Mutating a minibinder against a DUF1579 domain-containing protein

The target, a DUF1579 domain-containing protein from an Acidobacteriota bacterium: MKQNLSELEEDSHIVASKNSSQTDFDFHVGKWTIHNKALKTRLKNSDEWFEFESTCETHMILNGFGNVNQYRFETNAMPFDEGFVLRLFNPRSKLWTINWADSNSVVLDVPVIGSFEGKVGTFFSNDIFDDAPIFVRAIYDATEPDVVVWSQAFSPNKGETFETNWIMTARRES

The starting binder, 68 residues long: MSRLSSDLALDPDMARYLADALREMAEHGADVDVDADLDDVDDDGRVRVSFSYDPDAWERGLRLAARR

Folding the sequences together gives this model.
């Protein structure tokens, strides 16, 4: 499936919320301790999860129009021990673009794109998993300012169903 | 919107990830200019990263860089 900006902008999930702004990720700035719950096999209807701890630190860039975030993972169960996130706000579309890279690969993955409605941000992308097209959904729930829940889900059927495969519960470090 | 820019001093690991990510994006067509010398560590143990980008071309370059 071909992906470009005009197709994303024509889809309802890429229209920014009315109040989307460059300050919507300001809550993420700082240091966090994270409890992780991840699915061992994805898109197989598995209920086998594993848990681990990580930390991250987020720095504001571009006067709030972006941030950079570094994760450090305390597990052997992931193929990497560090993650890097670059978040950028497009002031024209009012959409946030979020890219991930890990220590196993320095190439940015396909970005998730979306916006916040209040304290809940919903983001989507089109990607490849096991040589097949998928939709990716990421949700940030920042309704509690010092406890942020992020989740990732894949859809093998163009968004008809989603299987959640990773949940991060982040608690701000004092 | 005009071109955006940033000029930061970051810990060396963060600076490396940011600079590498921005350079990869530029190699794949994003209009990003990056200036970082990862061997130039300041007195506080930080590395300077300066960059700018044109948001009109931003999503195009990011899409190209994510071809995995």
């Amino acid at each position: 499936m071909k992906q470009n900006l005009s197709e994303l902008e024509e889809d309802s999930h890429i229209v920014a919320s009315k109040n989307s702004s460059q300050t919507d990720f300001d809550f993420h700035v700082g240091k966090w301790t994270i409890h992780n719950k991840a699915l061992k096999t994805r898109l197989k209807n598995s209920d086998e999860w594993f848990e681990f701890e990580s930390t991250c630190e987020t720095h504001m860039i571009l006067n709030g129009f972006g941030n950079v975030n570094q994760y450090r993972f305390e597990t052997n169960a992931m193929p990497f021990d560090e993650g890097f996130v670059l978040r950028l706000f497009n002031p024209r579309s009012k959409l946030w673009t979020i890219n991930w890279a890990d220590s196993n690969s320095v190439v940015l993955d396909v970005p998730v794109i979306g916006s916040f409605e209040g304290k809940v941000g919903t983001f989507f992308s089109n990607d490849i998993f096991d040589d097949a097209p998928i939709f990716v959904r990421a949700i940030y729930d920042a309704t509690e300012p010092d406890v942020v829940v992020w989740s990732q889900a894949f859809s093998p059927n163009k968004g008809e169903t989603f299987e959640t495969n990773w949940i991060m519960t982040a608690r701000r470090e004092s | 919107m005009s071109r955006l820019s940033s000029d930061l001093a970051l810990d060396p690991d963060m600076a490396r990830y940011l600079a590498d990510a921005l350079r990869e994006m530029a190699e794949h067509g994003a209009d990003v200019d990056v200036d970082a010398d990862l061997d130039d560590v300041d007195d506080d143990g930080r590395v300077r990263v300066s960059f700018s980008y044109d948001p009109d071309a931003w999503e195009r370059g990011l899409r190209l860089a994510a071809r995995r």

The site was a largely hydrophobic surface of target strands, including V68, F84, L86 and L88, bordered by loops and by the charged E82 and R92. The binder covered it with two helices, while its strands lay near target I61, L62 and F65. All structures and binding effects here came from calculation, with nothing measured. Each candidate was made from, and compared with, the best design so far, called the incumbent.

The first candidate, L10F, was predicted to be harmless. Leucine in the binder's first strand rested against target H59, and phenylalanine kept that contact while reaching target V68. The added hydrophobic contact brought no clear benefit, so leucine stayed.

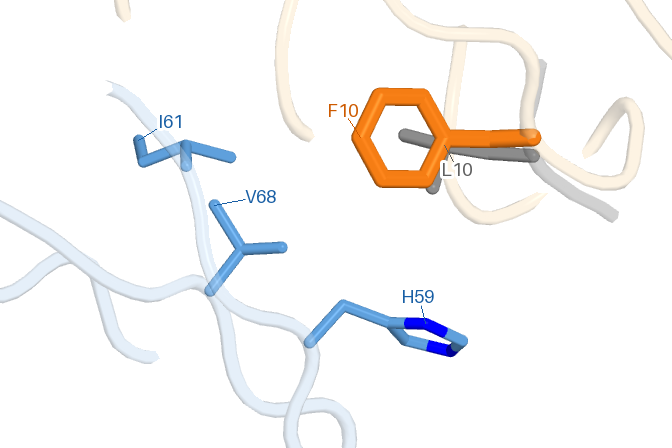
L10F beside target H59, I61 and V68, with the old side chain gray, the new one orange and target residues blue. Dashes in these pictures mark polar contacts in a single prediction; the text goes by what most predictions agree on, which may be fewer bonds.

Y17D, in the first helix, also left predicted binding about level. Tyrosine had hydrogen-bonded to target E82 and lain against it and F84. Aspartate still touched F84 and bonded to target Q70 instead, but brought a negative charge close to E82. The new bond may have offset the losses. Tyrosine was retained.

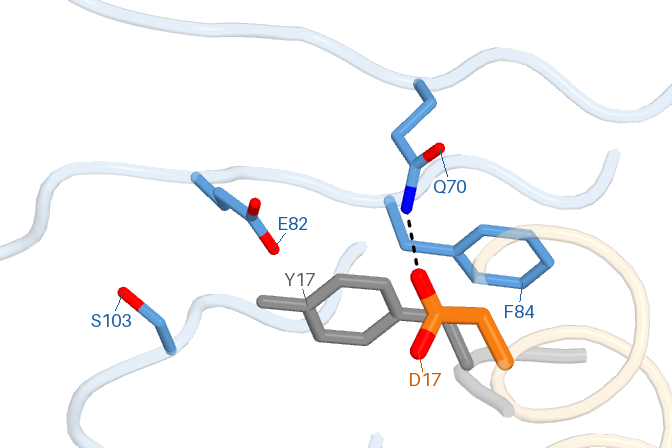
Y17D with target Q70, E82, F84 and S103.

The calculation disfavored F51S. Phenylalanine in the binder's third strand had leaned on target I61 and L62, and the serine variant could not be placed reliably. Losing a large hydrophobic side chain plausibly weakened the interface or the binder's fold, and the candidate was dropped.

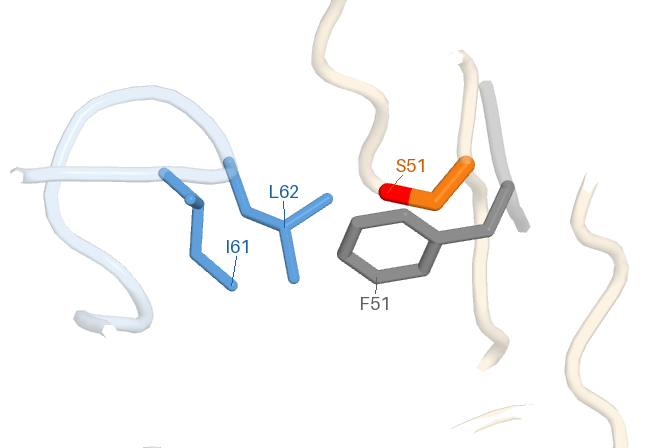
F51S near target I61 and L62.

R68M made no real difference to the prediction. The binder's terminal arginine only grazed target D127 and I128, and methionine found no consistent partner, suggesting that this position contributed little. The incumbent stood.

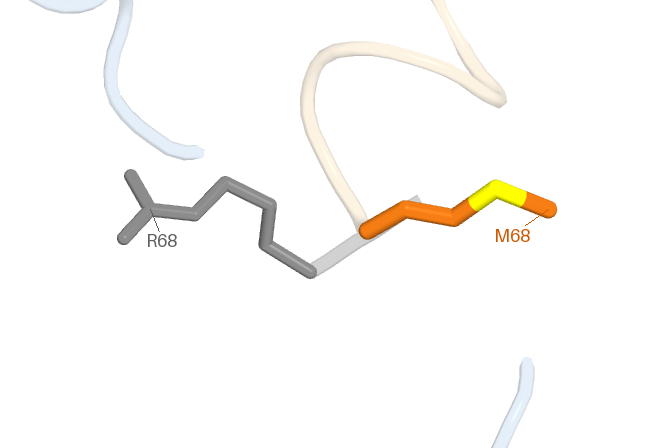
R68M, with the old binder overlaid on the new pose and no target residue near enough to draw.

In the second helix, L62N was predicted to be neutral. Leucine touched target T97, while asparagine also reached P111 and hydrogen-bonded to N99. Other contacts came and went, including the loss of binder S6's hydrogen bond to the target backbone. With no net gain, the mutation was set aside.

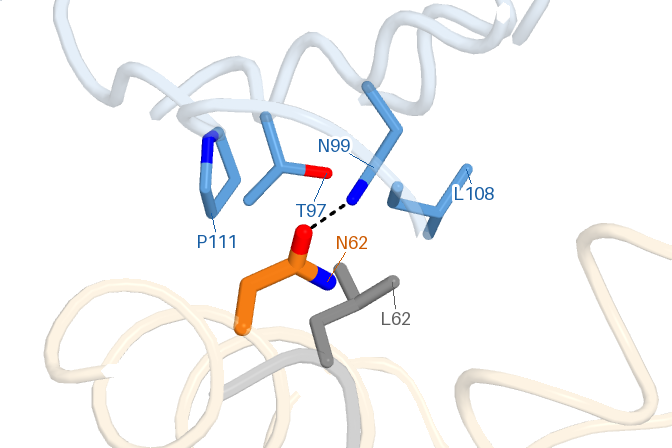
L62N among target T97, N99, L108 and P111.

D11E was expected to give a weaker binder. Aspartate, in a binder loop, had merely brushed target Q70. The longer glutamate came close to target E57, so repulsion between the acids was a likely cause, although binder M1 also lost contact with target F65. Aspartate remained.

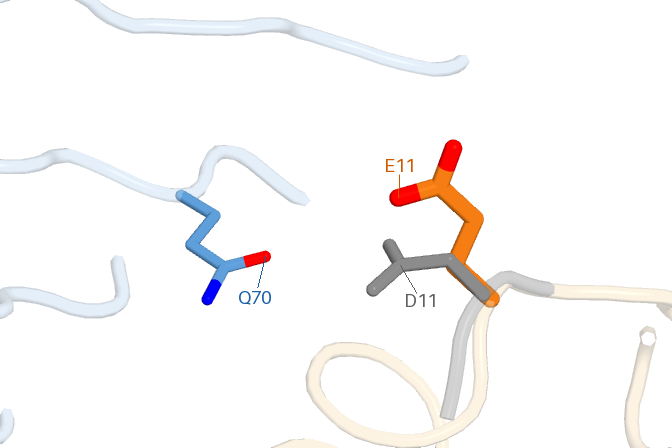
D11E next to target Q70.

The next candidate combined E24Q and A66M, and the calculation favored it. In the first helix, glutamine traded glutamate's contact with target V107 for hydrogen bonds to the backbone of target V106 and L108. In the second, alanine had only skimmed the target loop from L108 to P111, whereas methionine settled against target P111, I113 and S125. Binder L18 also gained target L86, and the backbone of binder P55 bonded to target N90. Better hydrogen bonding and fuller hydrophobic packing were both plausible, but neither mutation was tested alone. The pair became part of the incumbent.

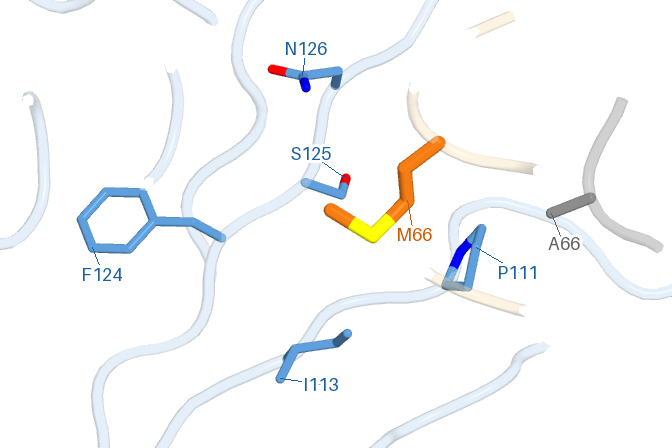
A66M with target P111, I113, F124, S125 and N126, the old binder overlaid on the new pose.

L62A was predicted to be helpful and was carried forward. In the new incumbent, leucine touched target T97 and P111, and alanine touched the same residues, so the contacts did not explain the gain. Perhaps a small side chain let the helix sit more comfortably, which the mid-sized asparagine had not achieved in the earlier design.

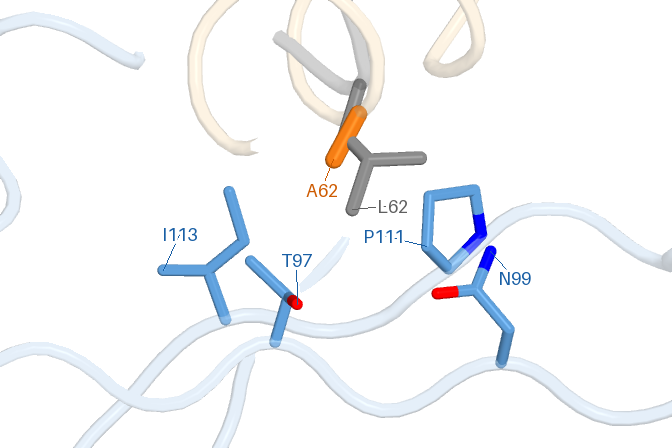
L62A facing target T97, N99, P111 and I113.

A65L, about one helical turn along, yielded what was expected to be a stronger binder. Both side chains met target P111, and binder W58 lost a hydrogen bond to target T97. No new partner accounted for the result, though leucine may have covered the proline's nonpolar ring more fully. This candidate took over as incumbent.

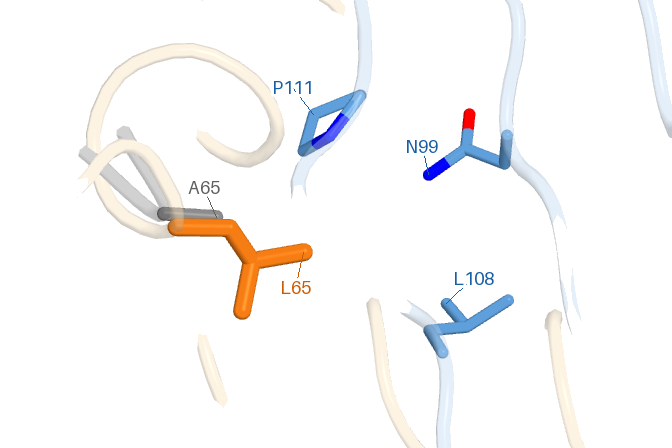
A65L with target N99, L108 and P111.

The calculation also favored A21I, in the first helix. Alanine had touched target L108, while isoleucine reached target L86, N99, W100 and A101, apparently filling space over the strands. Binder L10, M14 and Y17 gained contacts with target F84, E82 and D102, respectively. Binder M14 lost target V68, and Q24 lost its bond to target V106 and its contact with V107. Isoleucine joined the incumbent.

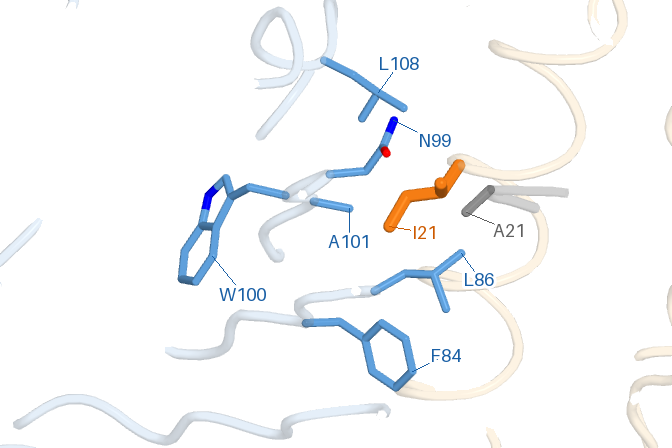
A21I among target F84, L86, N99, W100, A101 and L108.

F51M was predicted to be harmful and was discarded. By now the phenylalanine only grazed target I61, and methionine made no lasting contact. The first helix rearranged its contacts, with binder M14 and Y17 losing their packing against target E82. Since serine had also done poorly here, the aromatic ring may have mattered for supporting the binder's own shape.

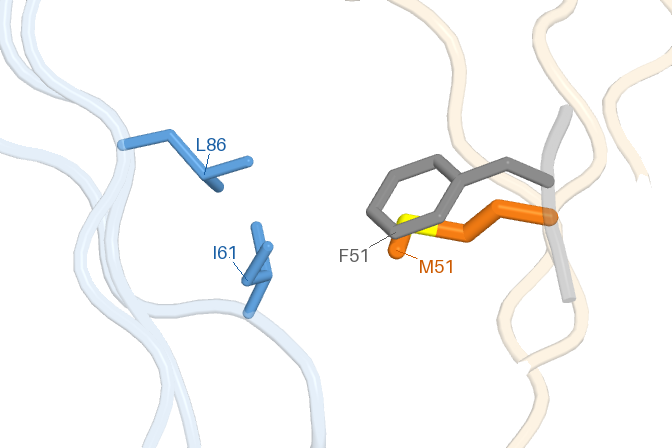
F51M with target I61 and L86.

Together, L22Y and A62F were expected to make a far weaker binder. Tyrosine in the first helix rested on target L86, which leucine had hardly reached. Phenylalanine added target T97 and V112 to alanine's contacts with P111 and I113, while binder R63 lost target I113. Crowding at binder position 62 would fit the earlier preference for alanine, but the tyrosine could equally have been responsible. Despite the extra contacts, neither was kept.

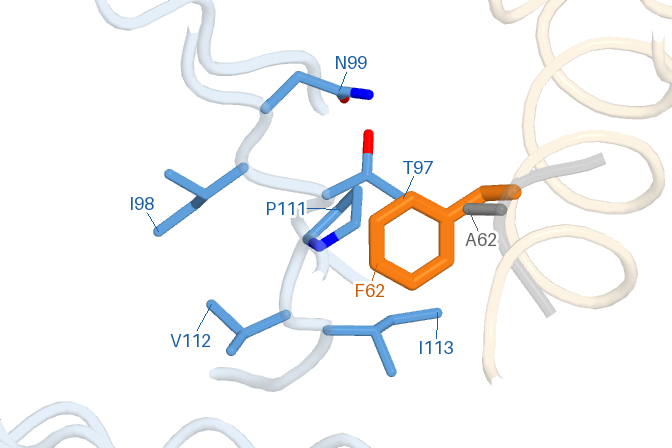
A62F against target T97, I98, N99, P111, V112 and I113.

D13E was predicted to be harmless. Either acid in the first helix sat close to target E82, leaving the like-charge pairing unresolved, and binder I21 lost contact with target W100. The incumbent was unchanged.

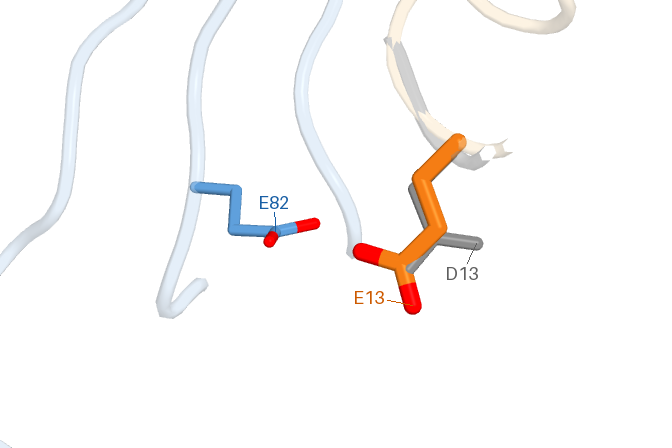
D13E beside target E82.

The calculation was indifferent to D20S. Aspartate and serine both lay at the fringe of the interface, just brushing target L108. Binder R67 gained a hydrogen bond to that residue's backbone without evident benefit, and aspartate stayed.

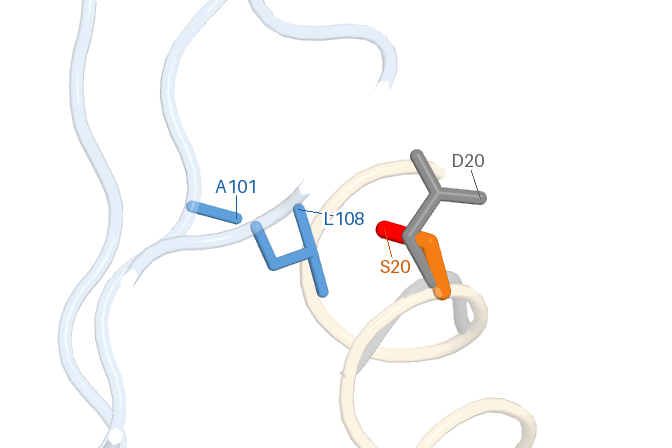
D20S near target A101 and L108.

L18A was expected to bind about as well as the incumbent. Leucine lay against target F84 and L86, and alanine kept only F84. New contacts from binder L8 to target V68 and binder D20 to target L108 may have compensated. Leucine was retained.

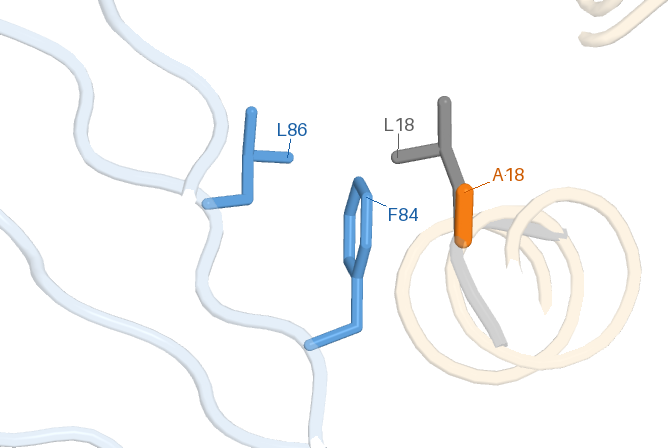
L18A with target F84 and L86.

The best design overall carried A21I, E24Q, L62A, A65L and A66M. It had a confidently modelled interface and was predicted to be a far stronger binder than the start.

Its sequence: MSRLSSDLALDPDMARYLADILRQMAEHGADVDVDADLDDVDDDGRVRVSFSYDPDAWERGARLLMRR

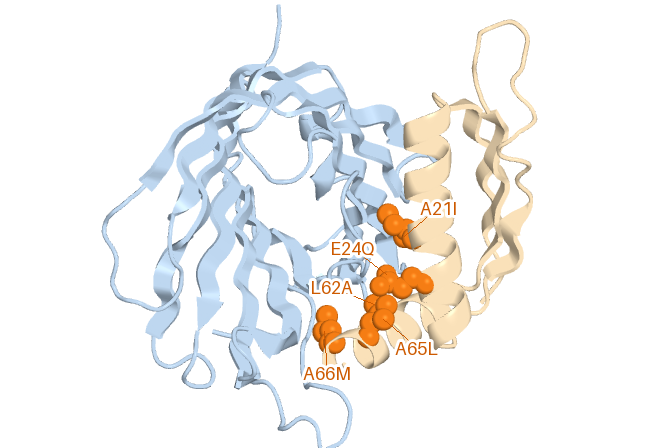
The whole final complex, with the target pale blue, the binder pale orange and the mutated side chains as orange spheres.

Against this target, the predictions favored hydrophobic side chains sized to the available space. In the binder's first helix, that meant isoleucine at 21, reaching target L86 and N99 to A101. In the second, it meant a small alanine at 62 and a larger leucine at 65, both beside target P111. Methionine at 66, against target I113, and glutamine at 24 were favored as a pair. Binder Y53 and W58 covered target L88, while D56 and E59 supplied polar partners for target R92 and N90, although these positions were never varied.

The predictions also favored keeping phenylalanine at binder position 51, and argued against a longer acid at 11 near target E57 or aromatic residues at 22 and 62 together. Binder positions 10, 13, 17, 18, 20 and 68 tolerated the substitutions tried without improving. Extra contacts or hydrogen bonds alone were a poor guide to what the calculation would favor.